The starting design was a 119-residue nanobody directed at signal peptidase I from Actinomycetes. All structures and outcomes described here were computed rather than measured by experiment.

Target sequence: MSGNIYVGNAGKDAPLDSGWLLGHFKAADDPRHTDAVEVKWGIHPQGDERLEWVRGDERTALLVLVSGRFRMEFPERSVLLEKQGDYVVWGPGVDHSWFAEEESVLVTVRWPSVSGYAVARE

Starting nanobody: QVQLVESGGGLVQAGGSLRLSCAASGYIDSILRMGWYRQAPGKERELVAGIIIEKGTPYYADSVKGRFTISRDNAKNTVYLQMNSLKPEDTAVYYCAAKDREDLSRRYWGQGTQVTVSS

A model of the two together, with the target as the first chain:
Amino acid sequence: MSGNIYVGNAGKDAPLDSGWLLGHFKAADDPRHTDAVEVKWGIHPQGDERLEWVRGDERTALLVLVSGRFRMEFPERSVLLEKQGDYVVWGPGVDHSWFAEEESVLVTVRWPSVSGYAVARE
Amino acid sequence: QVQLVESGGGLVQAGGSLRLSCAASGYIDSILRMGWYRQAPGKERELVAGIIIEKGTPYYADSVKGRFTISRDNAKNTVYLQMNSLKPEDTAVYYCAAKDREDLSRRYWGQGTQVTVSS
């Protein structure tokens, strides 16, 4: 396999692959291929939202604000990310949605990176 | 519970204007945002415009920026959508919606009002 190092820019690379920088969906010989985690660079215009809630997702996720003003919505609380580096982590089975109050850029990390879901323990 | 009632839809020629109203009633003190969505036959429901209640900040879909203006009358708990320079592609059922802090897993919807723009 040629090269164990990939150097890129998320703003250039992410649009080529629907926001994805790293995960199981990369080519098998790509340094960015892995089943361990998946990483997304999300670009959200102001007012962007997820109308249908994510339900029953058994992965753990970390979402970090790069820029903008972004609201995570959980059944019991709303979390506003408004400063660079603000982040939220949620565990398996936590239903959620989101809304971009301003144009926002986010890094989302989820694990594991597999097709479909596996029931997570601890 | 929040109830939303739309009005102001109708038939208009291209280049014309309409003003939609959405009156909110019931338990309205915890509304986070209100806005308008639309759905044309065979298409998914899409955002048109909304207001973030805390800051009064309007936001718009790209397709309507510069033509539509959303506003709110705080005293009447009513949101308005002024639609100018209407195009045939604006033809749809327009729905008012509200997101409430007390039930974040649900969005309240009005009954919808038809807007038809003829050439």
């Amino acid at each position: 396999m040629s090269g164990n190092i990939y150097v890129g820019n998320a703003g250039k690379d992410a649009p080529l692959d629907s926001g994805w920088l790293l995960g199981h969906f990369k080519a098998a010989d790509d340094p960015r291929h892995t089943d361990a985690v998946e990483v997304k660079w999300g670009i959200h215009p102001q007012g962007d939202e997820r109308l249908e809630w994510v339900r029953g997702d058994e992965r753990t996720a970390l979402l970090v604000l790069v820029s903008g003003r972004f609201r995570m919505e959980f059944p019991e609380r709303s979390v506003l990310l408004e400063k660079q580096g603000d982040y939220v982590v949620w565990g398996p089975g936590v239903d959620h949605s989101w809304f971009a109050e301003e144009e926002s850029v986010l890094v989302t990390v989820r694990w594991p990176s597999v097709s479909g879901y596996a029931v997570a323990r601890e | 519970q929040v109830q939303l009632v739309e009005s102001g839809g109708g038939l208009v020629q291209a280049g014309g204007s309409l003003r939609l109203s959405c009156a909110a009633s019931g338990y309205i003190d915890s509304i986070l945002r209100m806005g308008w969505y639309r759905q044309a036959p065979g298409k998914e429901r899409e955002l048109v415009a909304g207001i973030i209640i805390e800051k009064g900040t309007p936001y718009y879909a790209d397709s309507v920026k510069g033509r539509f203006t959303i506003s709110r009358d705080n005293a009447k708990n009513t949101v308005y959508l002024q639609m100018n320079s209407l195009k045939p592609e604006d033809t749809a059922v327009y729905y008012c919606a509200a997101k409430d802090r007390e039930d974040l897993s649900r969005r309240y919807w009005g009954q919808g009002t038809q807007v038809t723009v003829s050439s």

Numbering is sequential along each chain rather than by an antibody scheme, and mutations always refer to the binder.

The binder's Arg33 in CDR1, with Ile52 and Tyr59 in CDR2, gathered around target Phe99, while its Lys55 lay near the like-charged target Arg69. In CDR3, Leu104 and Ser105 rested against target Trp53. Binder Arg33 and Lys99 formed salt bridges with target Glu73, and binder Arg107 and framework Tyr37 engaged target Glu49. This design was the first template, the best so far against which candidates were compared.

## Candidate 1

The mutations were Ser30Ile, Leu32Ser, Lys55Arg and Leu104Ser. Positions 30 and 32 had no lasting contacts, Lys55 neighboured target Arg69, and Leu104 lay against target Trp53, Arg77 and Ser78.

The predicted interface was about equal to the template's, so the template stayed. Binder Arg55 bridged to target Glu101 and Glu102, and Ser104 hydrogen-bonded to target Glu73 and the Phe74 backbone. Losing the leucine's packing and both salt bridges to target Glu73 may have cancelled these gains.

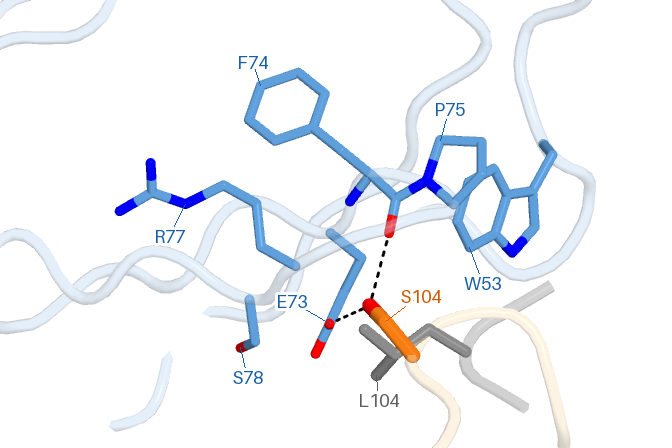
Leu104Ser near target Trp53, Glu73 and Phe74, with the old side chain gray, the new one orange and target residues blue. Each close-up shows one of several predicted models, with close polar atoms joined by dashes; the text goes by what most predictions agree on, which may be fewer bonds.

## Candidate 2

Lys55Arg was combined with Asp100Thr, Ser105Tyr and Arg107Met in CDR3. Lys55 sat near target Arg69, Asp100 had no steady partner, Ser105 touched target Trp53, and Arg107 paired with target Glu49.

Predicted binding went up, and this became the template. Binder Tyr105 spread across target Trp53, Arg55, Pro75 and Asp95, hydrogen-bonding to Asp95 and, through its backbone, to Trp53. Binder Arg55 again reached both target glutamates, and framework Trp109 met target Leu51. Met107 only grazed the target, but Arg33 now paired with target Glu49. The tyrosine's broad ring and the arginine's reach plausibly outweighed the lost salt bridges of binder positions 99 and 107.

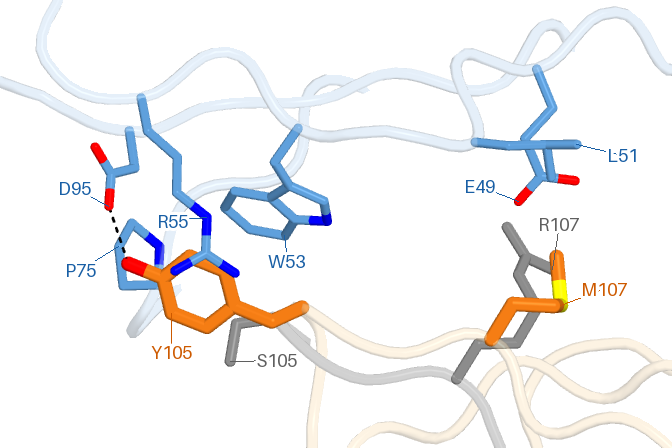
Ser105Tyr and Arg107Met with target Glu49, Trp53, Pro75 and Asp95.

## Candidate 3

The mutations were Arg55Glu, Thr57Lys, Tyr59Ser and Leu104Thr. Arg55 had bridged target Glu101 and Glu102, Thr57 had brushed target Gln46, Tyr59 had covered target Gln46, Gly47 and Phe99, and Leu104 had contacted target Trp53.

Modelling placed the candidate far below the template. Thr104 kept its contacts and Lys57 reached target Glu102, but Glu55 found no partner and Ser59 retained only target Gln46. Charge reversal beside two glutamates and loss of an aromatic ring were likely costs.

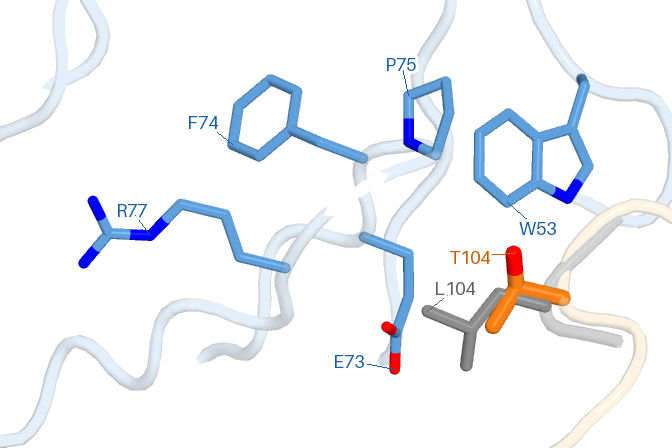
Leu104Thr beside target Trp53, Pro75 and Arg77.

## Candidate 4

This candidate carried Arg33Leu, Arg55Tyr, Tyr59Trp and Leu104Ala. The two arginines had paired with target Glu49, Glu73, Glu101 and Glu102, Tyr59 had touched target Phe99, and Leu104 target Trp53.

It was a heavy loser for predicted binding. No reliable pose emerged, so new contacts could not be read. Removing two positive charges from an acidic interface was a plausible cause.

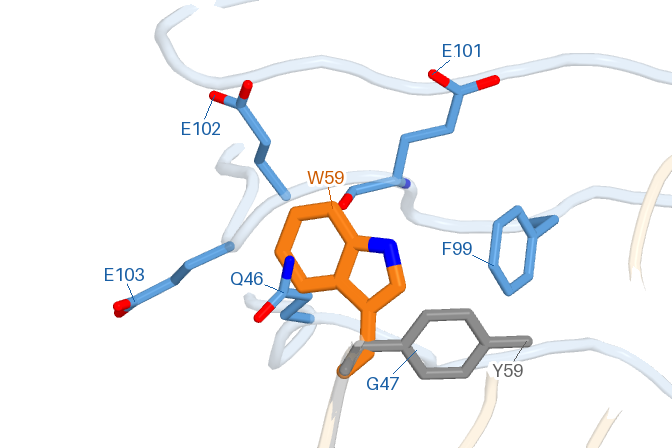
Tyr59Trp, laid onto the template's pose, near target Gln46, Gly47 and Phe99.

## Candidate 5

Glu102Ile, Leu104Ala and Tyr105Pro all fell in CDR3. Binder Glu102 had no regular partner, while Leu104 and Tyr105 shared target Trp53 and the tyrosine also bonded to target Asp95.

The modelled interface was worse than the template's. Ile102 made no steady contact, Ala104 just brushed target Pro75, and Pro105 kept only target Trp53. The smaller side chains probably covered too little, and proline lacks the hydroxyl and backbone NH that let tyrosine donate hydrogen bonds.

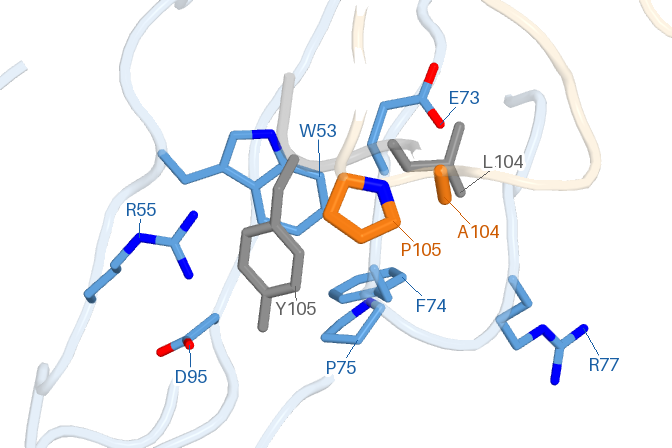
Tyr105Pro and Leu104Ala with target Trp53, Pro75 and Asp95.

## Candidate 6

The mutations were Arg33Tyr, Ile52Ser, Arg55Trp and Tyr59Leu. Arg33, Ile52 and Tyr59 had surrounded target Phe99, and both arginines had bound target glutamates.

Expected binding dropped sharply, and the binder's placement became uncertain. Aromatic rings cannot form salt bridges, and serine probably offered target Phe99 too little nonpolar surface.

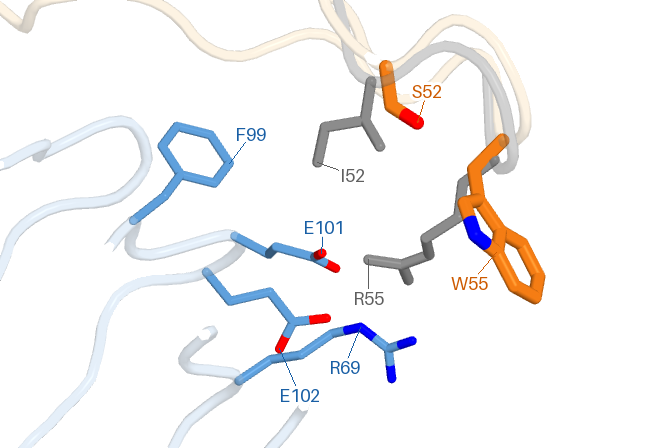
Arg55Trp and Ile52Ser, laid onto the template's pose, near target Arg69, Phe99 and Glu101.

## Candidate 7

Arg33Val and Tyr59Met replaced two partners of target Phe99, while Leu104Lys and Tyr105His replaced two partners of target Trp53.

The prediction put this candidate far below the template, without a trustworthy pose. Both aromatic patches were disturbed together, and Lys104 may also have clashed in charge with target Arg77.

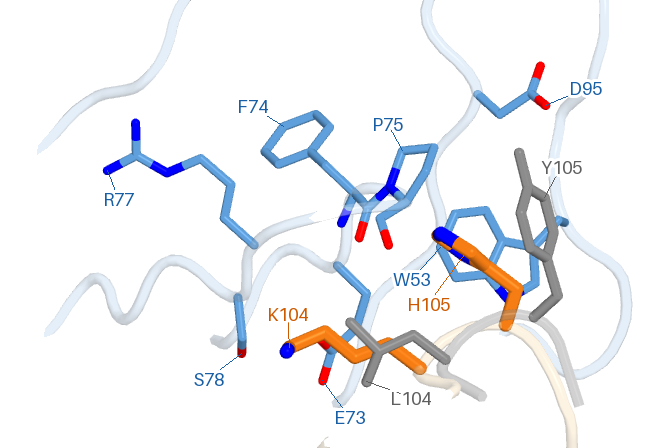
Leu104Lys and Tyr105His, laid onto the template's pose, near target Trp53, Arg77 and Asp95.

## Candidate 8

The mutations were Arg33Met, Arg55Ser, Pro58Leu and Tyr59Leu. The arginines had supplied salt bridges, Pro58 had grazed target Gln46, and Tyr59 had lain along target Gln46, Gly47 and Phe99.

This was a large predicted loss, with no settled binding position. Methionine approaches arginine's length but lacks its charge, so, with serine at 55, the acidic target residues probably went unpartnered.

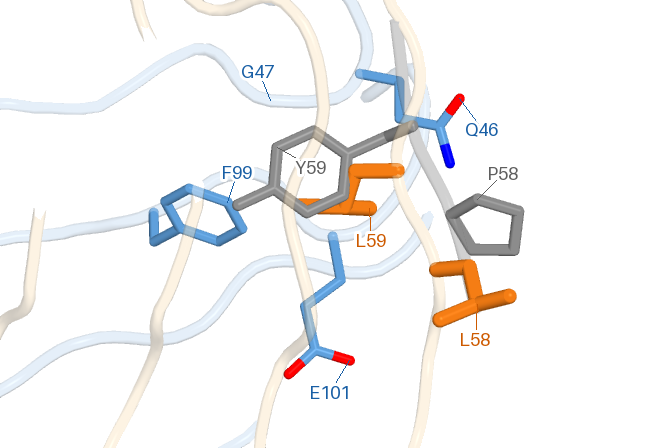
Tyr59Leu and Pro58Leu with target Gln46, Gly47 and Phe99.

## Candidate 9

Asp29Ser in CDR1 accompanied Leu104Asp, Tyr105Ser and Met107Ile. Asp29 had no steady contact, Leu104 and Tyr105 had covered target Trp53, and Met107 had skimmed target Glu49 and Leu51.

The computed interface was far worse than the template's, and its geometry was unresolved. The starting design had tolerated Ser105 alongside Leu104, so making both positions small and polar may have stripped too much packing from target Trp53.

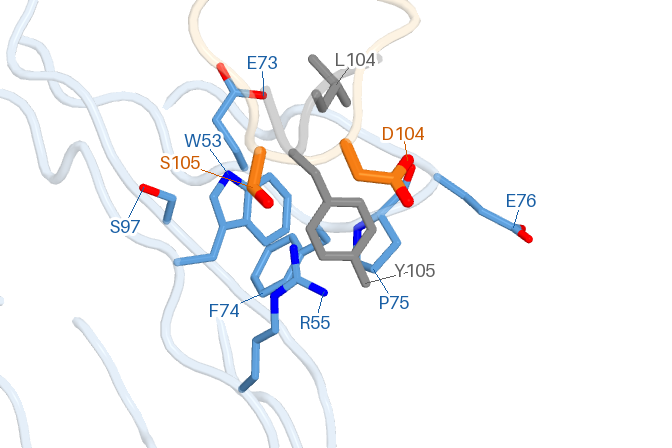
Tyr105Ser and Leu104Asp, laid onto the template's pose, near target Trp53, Glu73 and Pro75.

## Candidate 10

Asp29Ser, Leu32Ala, Gly56Asp and Arg101Lys were spread over all three CDRs. None of the old residues held a steady target contact.

Predicted binding rose, and all four were carried into the new template. The new residues made no lasting contacts either. Binder Leu104 regained target Arg77 but lost its backbone hydrogen bond to target Trp53, and Arg33 released target Glu73. These contacts did not explain the gain, which may have come from subtle changes in loop shape.

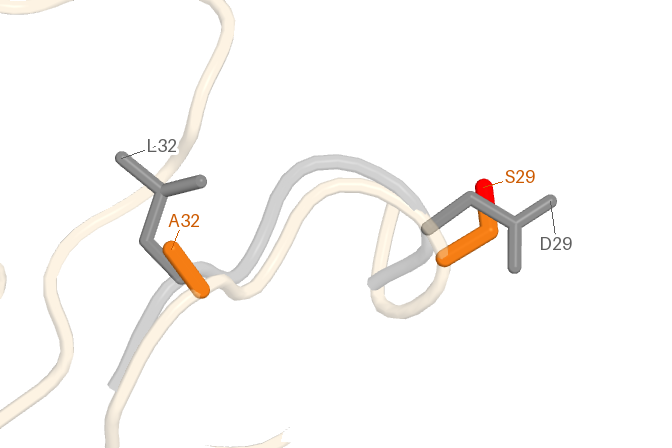
Asp29Ser and Leu32Ala, with no target residue close enough to be drawn.

## Candidate 11

The mutations were Ile52Arg, Thr57Ser and Tyr105Glu. Ile52 had rested on target Phe99 and Glu101, Thr57 had lightly touched target Gln46, and Tyr105 had spanned target Trp53, Arg55, Pro75 and Asp95.

Modelling ranked this far beneath the template and gave no dependable pose. Charges replaced two packing residues, and Glu105 may have been repelled by target Asp95.

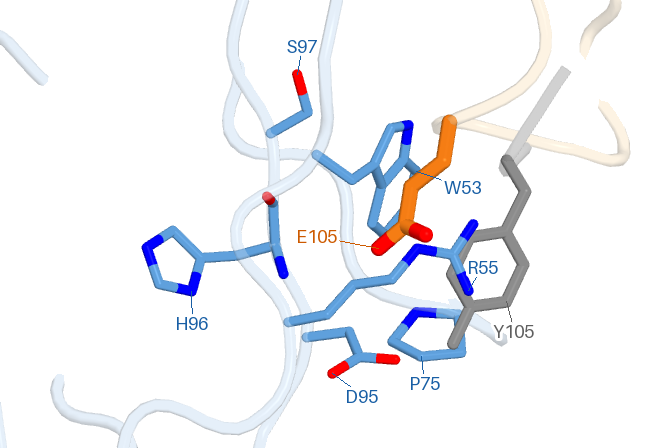
Tyr105Glu, laid onto the template's pose, near target Trp53, Pro75 and Asp95.

## Candidate 12

Arg33Lys and Arg55Lys changed the partners of target Glu49, Glu101 and Glu102, while Tyr105Asp changed the residue bonded to target Asp95.

The combination was a major predicted loser, and its pose was unclear. Lysine preserved charge but not arginine's flat, hydrogen-bonding tip. Aspartate lacked the ring and would face another acid, so the lysines were not necessarily responsible.

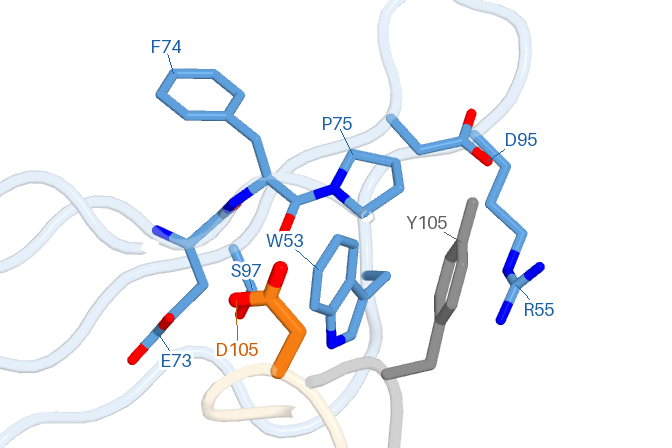
Tyr105Asp, laid onto the template's pose, near target Trp53, Arg55 and Asp95.

## Candidate 13

Ile52Met came with Thr100Asp, a return to the starting residue, and Glu102Ile. Only Ile52 had steady contacts, with target Phe99 and Glu101.

The predicted interface was better than the template's, and this candidate replaced it. Met52 kept the same partners, while Asp100 and Ile102 had none. Binder Tyr37 regained packing against target Glu49, and Tyr105 lost its backbone bond to target Trp53. Flexible methionine may have fitted more snugly, though its contribution was not isolated.

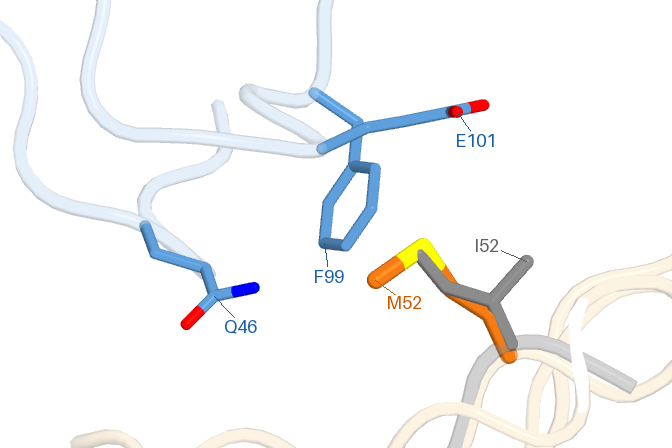
Ile52Met beside target Phe99 and Glu101.

## Candidate 14

The mutations were Tyr59Ile, Lys99His and Leu104Glu. Tyr59 had covered target Gln46, Gly47 and Phe99, Lys99 had grazed target Trp53 and Glu73, and Leu104 had met target Trp53, Arg77 and Ser78.

Predicted binding fell steeply, and the binder moved to a different pose. Ile59 touched target Pro45, His99 skimmed target Pro15 and Ser18, and Glu104 lay against target Trp20, bridging to target Arg59 and Arg110. The new salt bridges apparently could not replace the original packing.

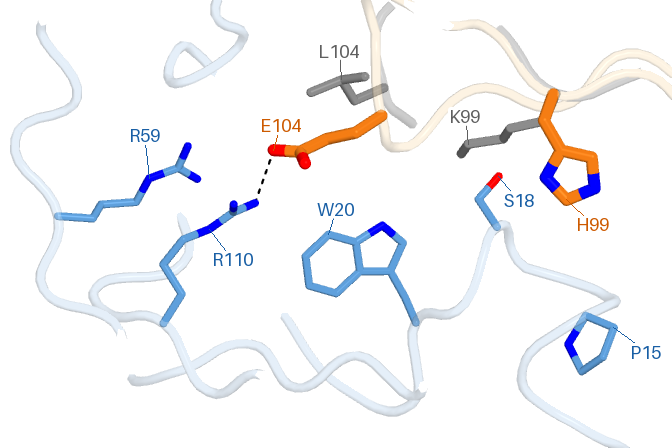
Leu104Glu and Lys99His near target Trp20, Arg59 and Arg110, with the old binder laid onto the new pose.

## Candidate 15

The reversions Met52Ile and Lys101Arg joined Leu104Gly and Tyr105Pro. Met52 had touched target Phe99 and Glu101, Lys101 had no steady partner, and Leu104 and Tyr105 had covered the patch around target Trp53.

The computed ranking was far below the template's. Ile52 kept both contacts and Arg101 made none, but Gly104 only skimmed the surface and Pro105 held target Trp53 alone. As in candidate 5, lost CDR3 packing was the likely cost.

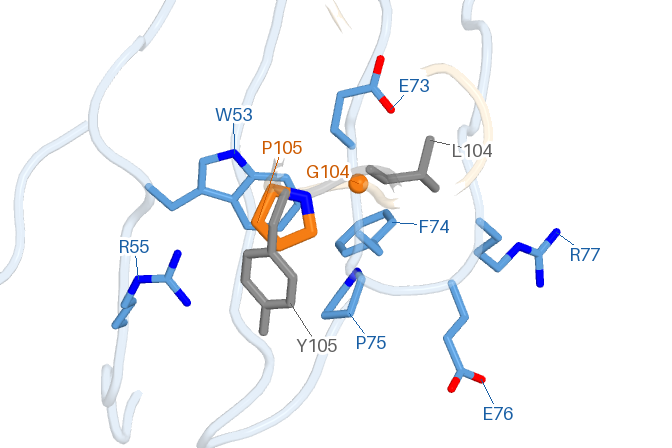
Tyr105Pro and Leu104Gly with target Trp53, Phe74 and Pro75.

## Candidate 16

The mutations were Arg33Leu, Met52Lys, Arg55Tyr and Tyr105Trp. Arg33 and Met52 had flanked target Phe99, both arginines had formed salt bridges, and Tyr105 had bonded to target Asp95.

This was a severe loser in the predictions, with no credible pose. Tryptophan kept an aromatic ring but no hydroxyl, and the loss of both arginines may have been damaging enough alone.

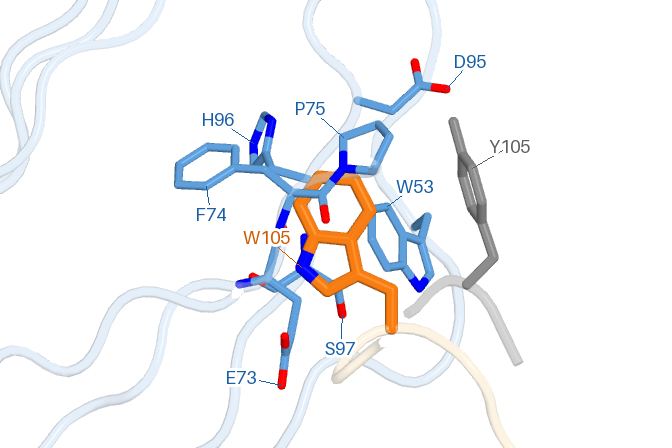
Tyr105Trp, laid onto the template's pose, near target Trp53, Pro75 and Asp95.

## Candidate 17

This candidate carried Arg33Lys, Thr57Val, Tyr59Asn and Tyr105Trp. Arg33 had paired with target Glu49, Thr57 and Tyr59 had met target Gln46, and Tyr105 had reached from target Trp53 to Asp95.

The predicted interface was much poorer than the template's, and the binder could not be placed reliably. Asparagine probably covered too little of target Phe99, and tryptophan may have fitted poorly, though neither was tested alone.

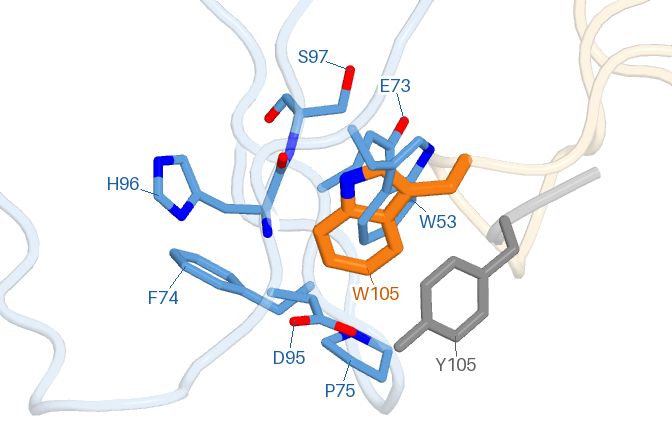
Tyr105Trp, overlaid on the template's pose, with target Trp53, Phe74 and Asp95.

## The final design

Candidate 13 was the best overall, with a confidently modelled interface and predicted binding far better than the start's. It retained Asp29Ser, Leu32Ala, Ile52Met, Lys55Arg, Gly56Asp, Arg101Lys, Glu102Ile, Ser105Tyr and Arg107Met.

Final sequence: QVQLVESGGGLVQAGGSLRLSCAASGYISSIARMGWYRQAPGKERELVAGIMIERDTPYYADSVKGRFTISRDNAKNTVYLQMNSLKPEDTAVYYCAAKDKIDLYRMYWGQGTQVTVSS

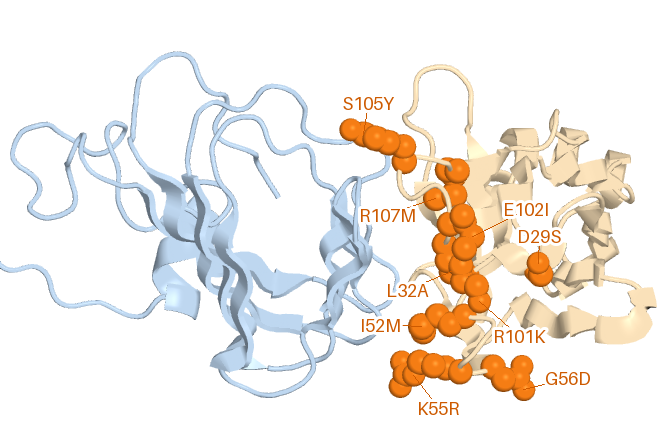
The final complex, with the target pale blue, the binder pale orange and side chains that differ from the start as orange spheres.

## What this target wants

The predictions favored covering two aromatic patches and pairing the nearby acids. Target Phe99 was best served by nonpolar methionine or isoleucine at binder position 52 and tyrosine at 59. Target Trp53 suited leucine at 104 and tyrosine at 105, which also hydrogen-bonded to target Asp95.

Arginine was favored at binder position 33, facing target Glu49, and at 55, reaching target Glu101 and Glu102 despite the nearby target Arg69. Framework Tyr37, Leu47 and Trp109 added packing around target Gly47, Glu49 and Leu51. Salt bridges to target Glu73 appeared dispensable.

The predictions disfavored shrinking binder positions 104 and 105 together, placing acids at 55, 104 or 105, and replacing Arg33 or either tyrosine at 59 and 105. Because mutations always came in groups, these preferences remain inferences from combinations.